The surface our binder covered was made mostly of loops, with a short stretch of helix presenting a tryptophan and a serine among them. It belonged to a phosphotyrosine protein phosphatase I domain-containing protein from Pseudomonadota. The binder was a helical minibinder of 94 residues.

Here is the target's sequence: MQHDGTGSKPENRHKYLQGALIVERPLNVLFLCTGNSARSILAEAILNHSGKGRFNAFSAGSHPSGTVNPFVLELLKQQGFATEGLRSKAWSEFATPDSPKLDFVFTVCDNAAGEVCPVWPGQPMTAHWGIEDPAAVTGDDTARRHAVSRALHMLNRRIALFTNLPFAKLDRLSLQNRLDTIGDLRKQGE

And here is the binder we started from: MTLMELLRELGRAVLRALRRLRAAGDNDLERWPLYFLINGAAIGGRRNTRRSRRRARRDLRAAARRLERLDMTPDDREMYAVIREALAELDRLE

Modelled complex:
């Protein structure tokens, strides 16, 4: 929205409603990955844990596998994250009248930044936080567990940066720049 | 057209349709989840494994049936035509 509409009261867009939104309800965050079996599941669990009271996190896939990766569930339990209710599900569940109104949508697939849907009802802010697919790692169970652990640590760092943003002080453009910068961290940790 | 070309074309068509749906407001309860189903099939089918092709075929068949029950807009008709061609290619590859 570039300028104030009429017929309804114009919204204060340079403030993005941050003060009003942040004070009144938790922010809804959706993590997307093609299969919704590993990366997006990890992110959902992490943000629901570290952002409790401030954020509600969800996950979905554009082409869901239907199952959550058992090494992901194993690691989350070992690290004390809640795992009840985690499931692989289609992103269309978040485009219905009963679905949560999303404030943010983050893609966590490393190869699909511009091709995972940029359009959502309610016009949430979006950013690409792609990481390597831990399910693509070849090797024995030890190698697979290490890959999931690396994914958890990378997502935890990004989510910590996100939850510590000064939302009440950032306009929409500044917030978008911060979200994009968080997504670029993988270049530095190669 | 190859299956990959059709799925890329479908992806572009559904994205145009989603942009127009958003511009018209967020109240179309049938088209929002339907367009997400179509877009997911286009993305997933481009992985081009036997498993991903089977999933895309299932989802595109479901999408075609849902489109047939609508009073189709020009966007719906465009996607439907591409879906029909993609399904023909998916059937040939079985």
């Amino acid at each position: 929205m570039q300028h104030d509409g009429t017929g309804s009261k114009p919204e204060n867009r340079h403030k993005y409603l941050q003060g009003a939104l942040i004070v009144e309800r938790p922010l809804n965050v959706l993590f997307l990955c093609t299969g919704n079996s590993a990366r997006s599941i990890l992110a959902e669990a992490i943000l629901n844990h570290s952002g409790k009271g401030r954020f509600n996190a969800f996950s979905a896939g554009s082409h869901p596998s239907g199952t959550v990766n058992p090494f992901v569930l194993e690691l989350l339990k070992q690290q004390g994250f809640a795992t009840e209710g985690l499931r692989s599900k289609a992103w269309s569940e978040f485009a219905t009248p009963d679905s949560p109104k999303l404030d943010f949508v983050f893609t966590v697939c490393d190869n699909a930044a511009g091709e995972v849907c940029p359009v959502w009802p309610g016009q949430p802010m979006t950013a690409h936080w792609g990481i390597e697919d831990p399910a693509a790692v070849t090797g024995d169970d030890t190698a697979r567990r290490h890959a999931v652990s690396r994914a958890l640590h990378m997502l935890n760092r990004r989510i910590a940066l996100f939850t510590n943003l000064p939302f009440a002080k950032l306009d929409r453009l500044s917030l978008q720049n911060r979200l994009d910068t968080i997504g670029d961290l993988r270049k530095q940790g190669e | 057209m190859t299956l990959m070309e059709l799925l890329r074309e479908l992806g572009r068509a559904v994205l145009r349709a989603l942009r127009r749906l958003r511009a018209a407001g967020d109240n179309d309860l049938e088209r929002w989840p339907l367009y997400f189903l179509i877009n997911g099939a286009a993305i997933g089918g481009r992985r081009n494994t036997r498993r991903s092709r089977r999933r895309a075929r299932r989802d595109l068949r479901a999408a075609a049936r849902r489109l047939e029950r609508l009073d189709m807009t020009p966007d719906d008709r465009e996607m439907y035509a591409v879906i029909r061609e993609a399904l023909a290619e998916l059937d040939r590859l079985e």

At the outset, the binder's first helix lay against P118, V119 and Q123 in a loop of the target. Its second helix ran across that loop and the target's W91, and its third reached the target's H63. Each trial made a mutation in the best design so far, which I'll call the baseline. Every structure and outcome here was computed, so take them as reasonable guesses rather than measurements.

## Trial 1: N39F

N39F yielded a binder predicted to grip the target about as firmly as the baseline. The asparagine, on the binder's second helix, had rested against the target's W91. Phenylalanine kept that contact and extended to C117 and P118, while the binder's R46 lost its salt bridge to the target's E115. Perhaps gain and loss cancelled out. The asparagine stayed.

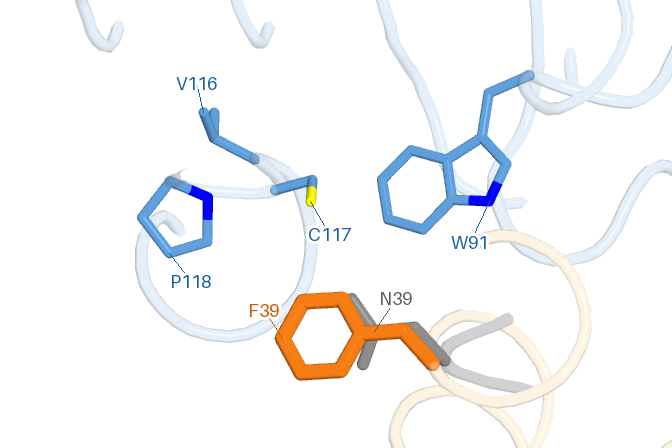
N39F beside the target's W91, V116, C117 and P118, with the old side chain in gray, the new one in orange and target residues in blue. Throughout, dashed lines are the polar contacts of just the one model drawn; the text counts only contacts that most of the models share.

## Trial 2: G44A

For G44A, the verdict was a probable impairment, and a large one. The glycine, further along the second helix, had only grazed the target's H63, yet with alanine the binder could no longer be placed reliably on the target. The old contact alone doesn't explain why a methyl group cost so much. The mutation was dropped.

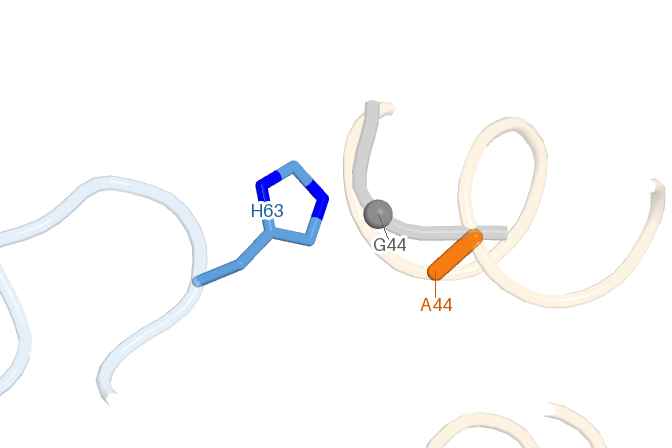
G44A beside the target's H63.

## Trial 3: L29R

L29R was expected to strengthen the complex greatly. The leucine sat in the loop between the binder's first two helices, against the target's P97. Arginine preserved that contact and added a salt bridge to the neighbouring D98. It presumably suited this spot because its long stem could lie on the proline while its positive tip met the acid. Although the binder's R46 lost its salt bridge to the target's E115, this variant became the baseline.

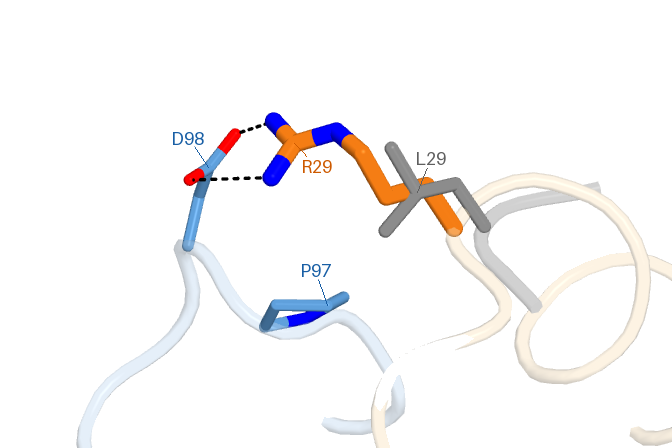
L29R with the target's P97 and D98.

## Trial 4: L37D

L37D was likely a large improvement. On the second helix, leucine had scarcely reached the target's S92, whereas aspartate formed a hydrogen bond with it. Elsewhere, the binder's L15 picked up the target's V116. My reading is that a small polar residue like serine offered little to a greasy side chain and much more to a hydrogen-bond acceptor. L37D joined L29R in the baseline.

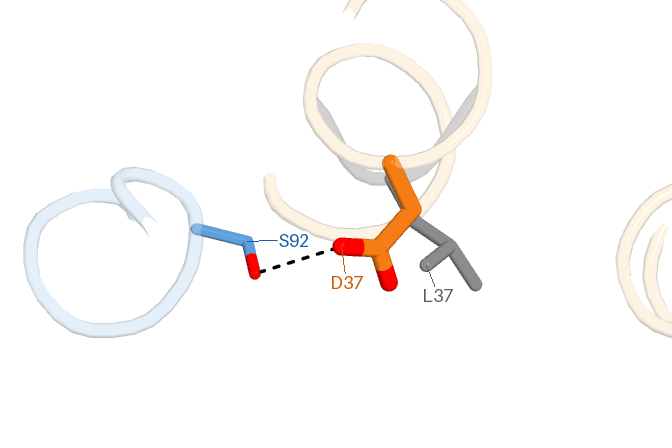
L37D next to the target's S92.

## Trial 5: W32D

W32D gave a binder predicted to hold the target far less firmly. The tryptophan, near the start of the second helix, had spread across the target's A95, V119, W120 and P121. With aspartate, no convincing arrangement of the complex emerged. The mutation probably removed a broad nonpolar contact and put a charge where it had no good partner. The tryptophan was kept.

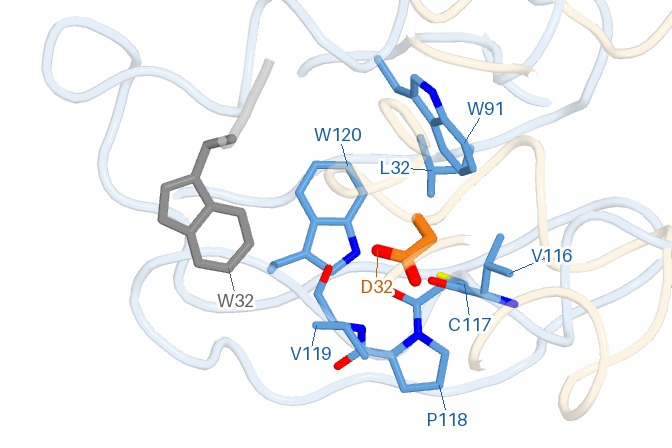
W32D laid onto the earlier design's pose, near target residues including W91, P118, V119 and W120.

## Trial 6: F36Q

With F36Q, the forecast was a severe impairment. The phenylalanine, a turn further along the helix, had nestled among the target's W91, S92, A95 and W120, and it also made a backbone hydrogen bond to W91. Glutamine left the binder's position uncertain. A flexible polar amide was presumably a poor substitute for a ring among tryptophans, and the baseline stood.

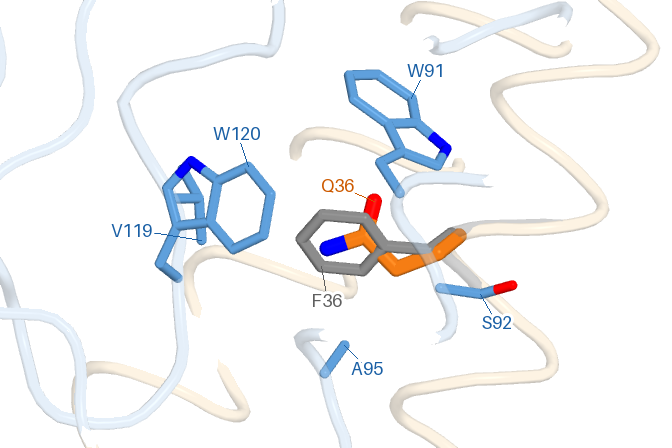
F36Q laid onto the earlier design's pose, with the target's W91, S92, A95, V119 and W120.

## Trial 7: P33A

P33A was expected to weaken the complex. The proline, early in the second helix, had leaned on the target's T96, while alanine only brushed S92, A95 and T96. The binder's F36 gained the target's C117, but its W32 lost A95 and its L15 lost V116. The proline ring may have both filled this space and helped seat the helix. It stayed in place.

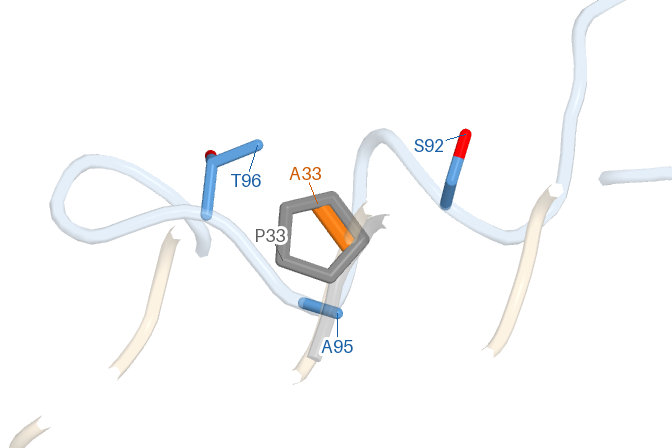
P33A beside the target's S92, A95 and T96.

## Trial 8: D26G

D26G was likely a wash. The aspartate, in the loop after the binder's first helix, had touched the target's P121, and glycine made no consistent contact at all. An acid lying against a proline apparently contributed little, which reminds us that a residue can be at the interface without carrying much of it. The baseline was unchanged.

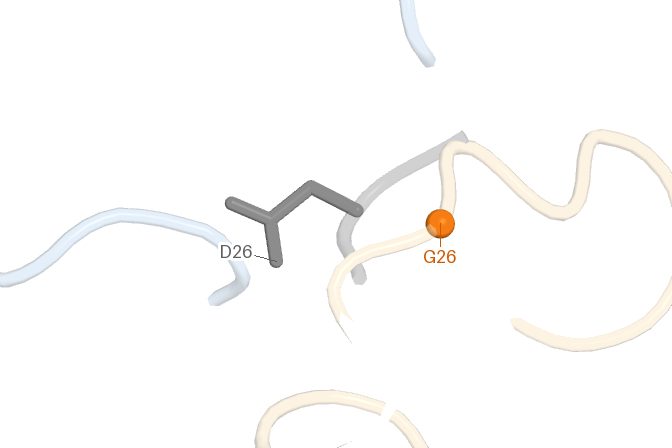
D26G with the old binder laid onto the new pose and no target residue close enough to be drawn.

## Trial 9: I43V

I43V produced a binder with a looser predicted grip than the baseline. The isoleucine, on the second helix, had pressed against the target's W91. Valine lost that contact and merely skimmed S62 and E115, and the binder's L15 came away from the target's V116. Both side chains are branched and nonpolar, so valine's shorter reach was the likely problem. Isoleucine was retained.

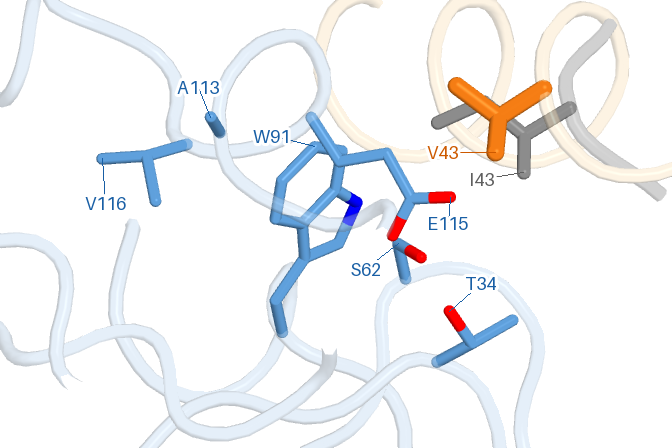
I43V among target residues including S62, W91, E115 and V116.

## Trial 10: R22H

R22H came out as a probable impairment, by a wide margin. The arginine, on the first helix, had lain along the target's V119 and Q123. Histidine kept both and even added a hydrogen bond to Q123, although the binder's L15 lost the target's V116. These contacts don't account for so large a drop. Arginine's length or charge may have mattered, and it remained in the baseline.

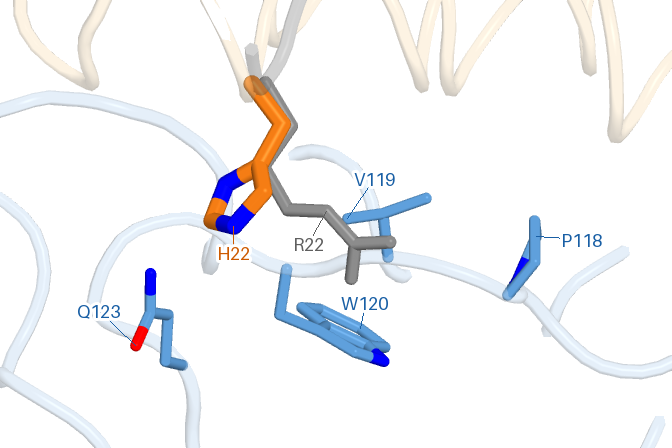
R22H with the target's P118, V119, W120 and Q123.

## Trial 11: F36V

F36V was expected to weaken the complex sharply. Where the binder's phenylalanine had bridged the target's W91 and W120, valine gave no dependable picture of the interface. Unlike glutamine, valine is nonpolar, so I'd infer that greasiness alone was not enough and that size or shape mattered too. The variant was set aside.

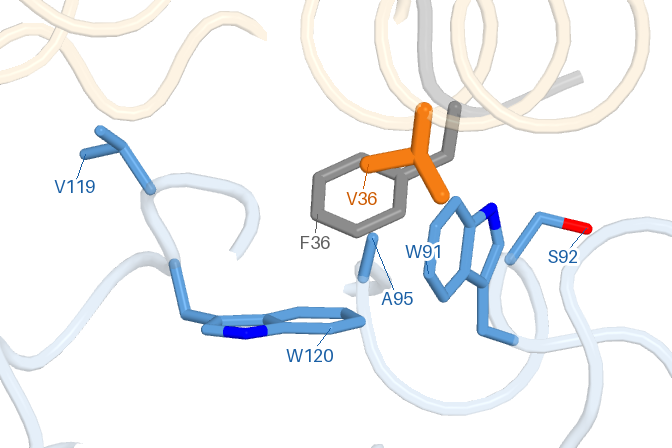
F36V near the target's W91, S92, A95, V119 and W120.

## Trial 12: F36I

F36I was likely a major setback. Isoleucine offered more bulk than valine, but the binder again had no well-defined place on the target. A side chain that branches next to the backbone probably could not mimic a flat ring reaching toward the target's tryptophans. Phenylalanine stayed.

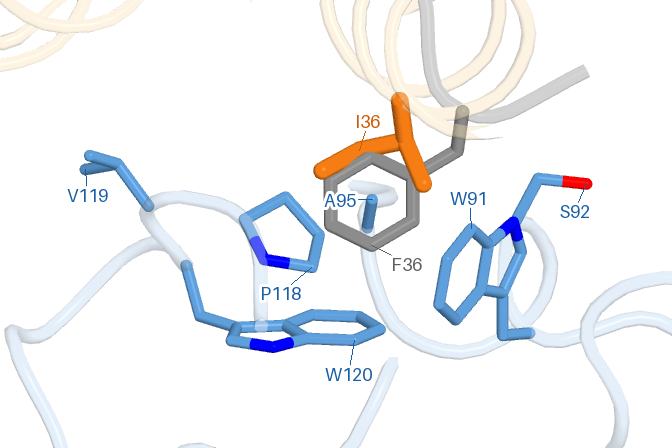
F36I among target residues including W91, A95, P118 and W120.

## Trial 13: R22Y

R22Y yielded a binder predicted to grip far less firmly. The arginine had met the target's V119 and Q123, but the tyrosine lay against R157, L185 and R186, with a backbone hydrogen bond to R157. The whole binder was modelled in a different pose, so these new contacts probably signalled that the original fit had been lost. As with histidine, a ring did not stand in for arginine, and the baseline held.

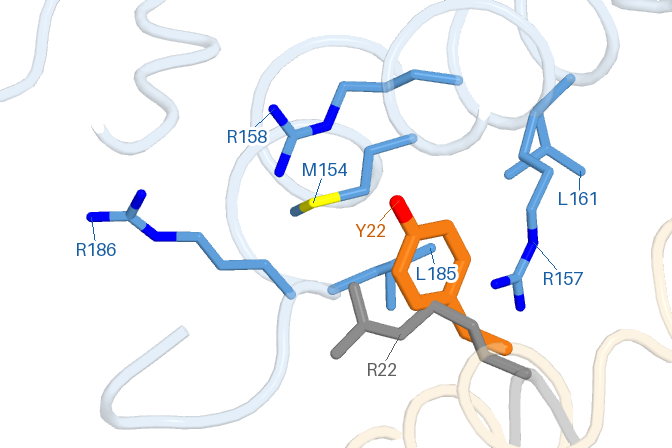
R22Y with the old binder laid onto the new pose, near target residues including R157, L185 and R186.

## Trial 14: F36G

For F36G, the prediction was a heavy impairment. Glycine removed the whole side chain that had sat among the target's W91, S92, A95 and W120, and no trustworthy complex was found. It presumably left a gap in the interface, and it may also have loosened the binder's second helix. The mutation was not kept.

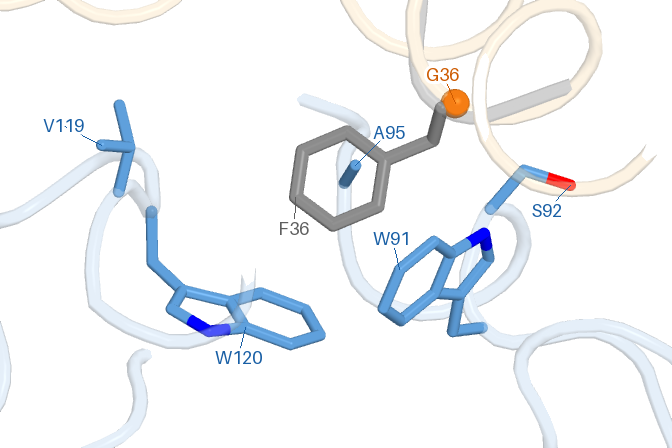
F36G laid onto the earlier design's pose, beside the target's W91, S92, A95, V119 and W120.

## Trial 15: G40I

G40I was expected to leave the complex much weaker. The glycine, midway along the second helix, had made glancing contact with the target's S62, H63 and W91. With isoleucine, the binder's placement became unreliable. The helix probably passed too close to the target here to admit a bulky branched group, so glycine was retained.

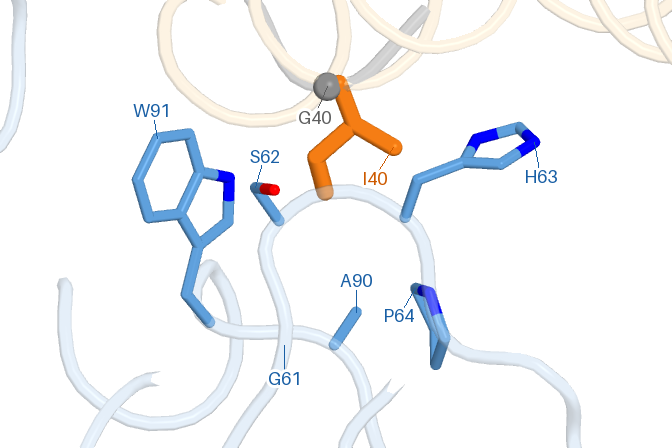
G40I laid onto the earlier design's pose, with target residues including S62, H63, P64 and W91.

## Trial 16: N39L

N39L was likely an improvement. Leucine kept the asparagine's contact with the target's W91 and added P118, placing a nonpolar side chain against two nonpolar rings. You'll recall that phenylalanine had also reached P118, with no net benefit. Leucine may have fitted the space better, though the two were tried on different baselines. N39L was carried forward alongside L29R and L37D.

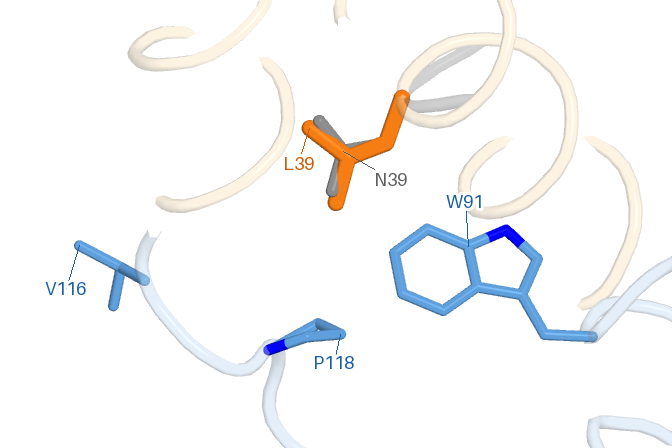
N39L beside the target's W91, V116 and P118.

## Trial 17: G44L

G44L gave a binder predicted to hold on less firmly than the baseline. Leucine settled against the target's H63, which glycine had hardly touched. The binder's R47 gained a hydrogen bond to H63, and its L18 reached the target's V119. In exchange, the binder's R55 lost its hydrogen bond to H63, and its D26 lost both the target's P121 and a hydrogen bond to the backbone of G122.

The smaller alanine had suffered a larger drop, on an earlier baseline, so bulk alone cannot be the explanation. Perhaps a side chain here disturbed how the binder was seated. Glycine stayed.

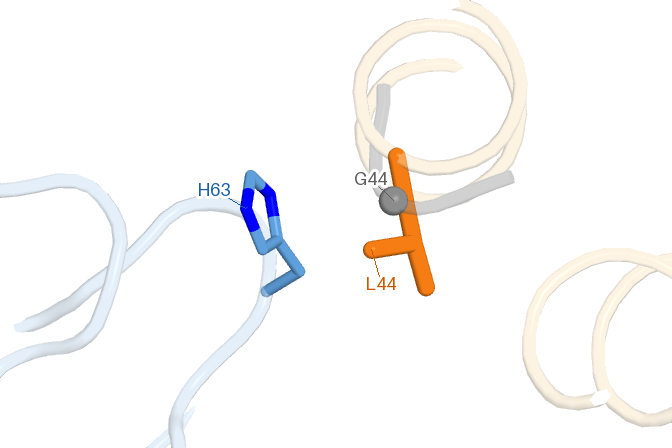
G44L next to the target's H63.

## The resulting design

The best design overall came from trial 16 and carried L29R, L37D and N39L. It was predicted to bind far better than the start, and its interface was modelled with confidence.

Here is its sequence: MTLMELLRELGRAVLRALRRLRAAGDNDRERWPLYFDILGAAIGGRRNTRRSRRRARRDLRAAARRLERLDMTPDDREMYAVIREALAELDRLE

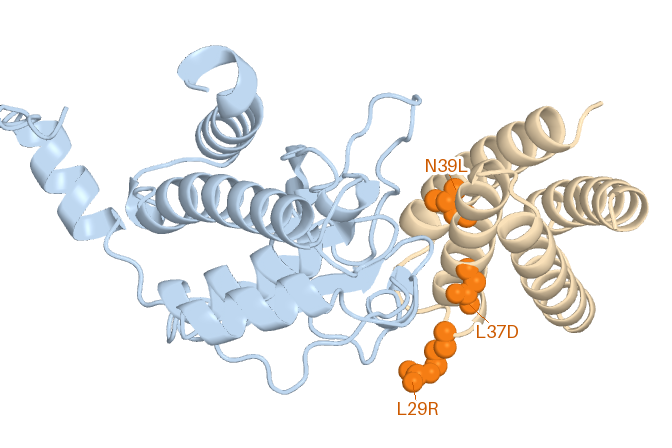
The whole final complex, with the target in pale blue, the binder in pale orange and the side chains that differ from the start as orange spheres.

So what did this target want from a binder? The predictions favored a nonpolar face on the second helix, with the aromatic W32 and F36 against the target's patch around W91 and W120. Beside them, they favored leucine at binder position 39 to span the target's W91 and P118, isoleucine at 43 to reach W91, and proline at 33 against T96. Around that core, they preferred matched polar partners: arginine at binder position 29 for the target's D98, and aspartate at 37 for its S92. Arginine was also preferred at binder position 22, along the target's V119 and Q123, while the side chain at 26 appeared dispensable.

On the binder, the predictions argued against giving up the rings at 32 and 36, trimming the side chains at 33 or 43, putting histidine or tyrosine at 22, and replacing the glycines at 40 and 44. At those last two positions, facing the target's H63, they favored having no side chain at all.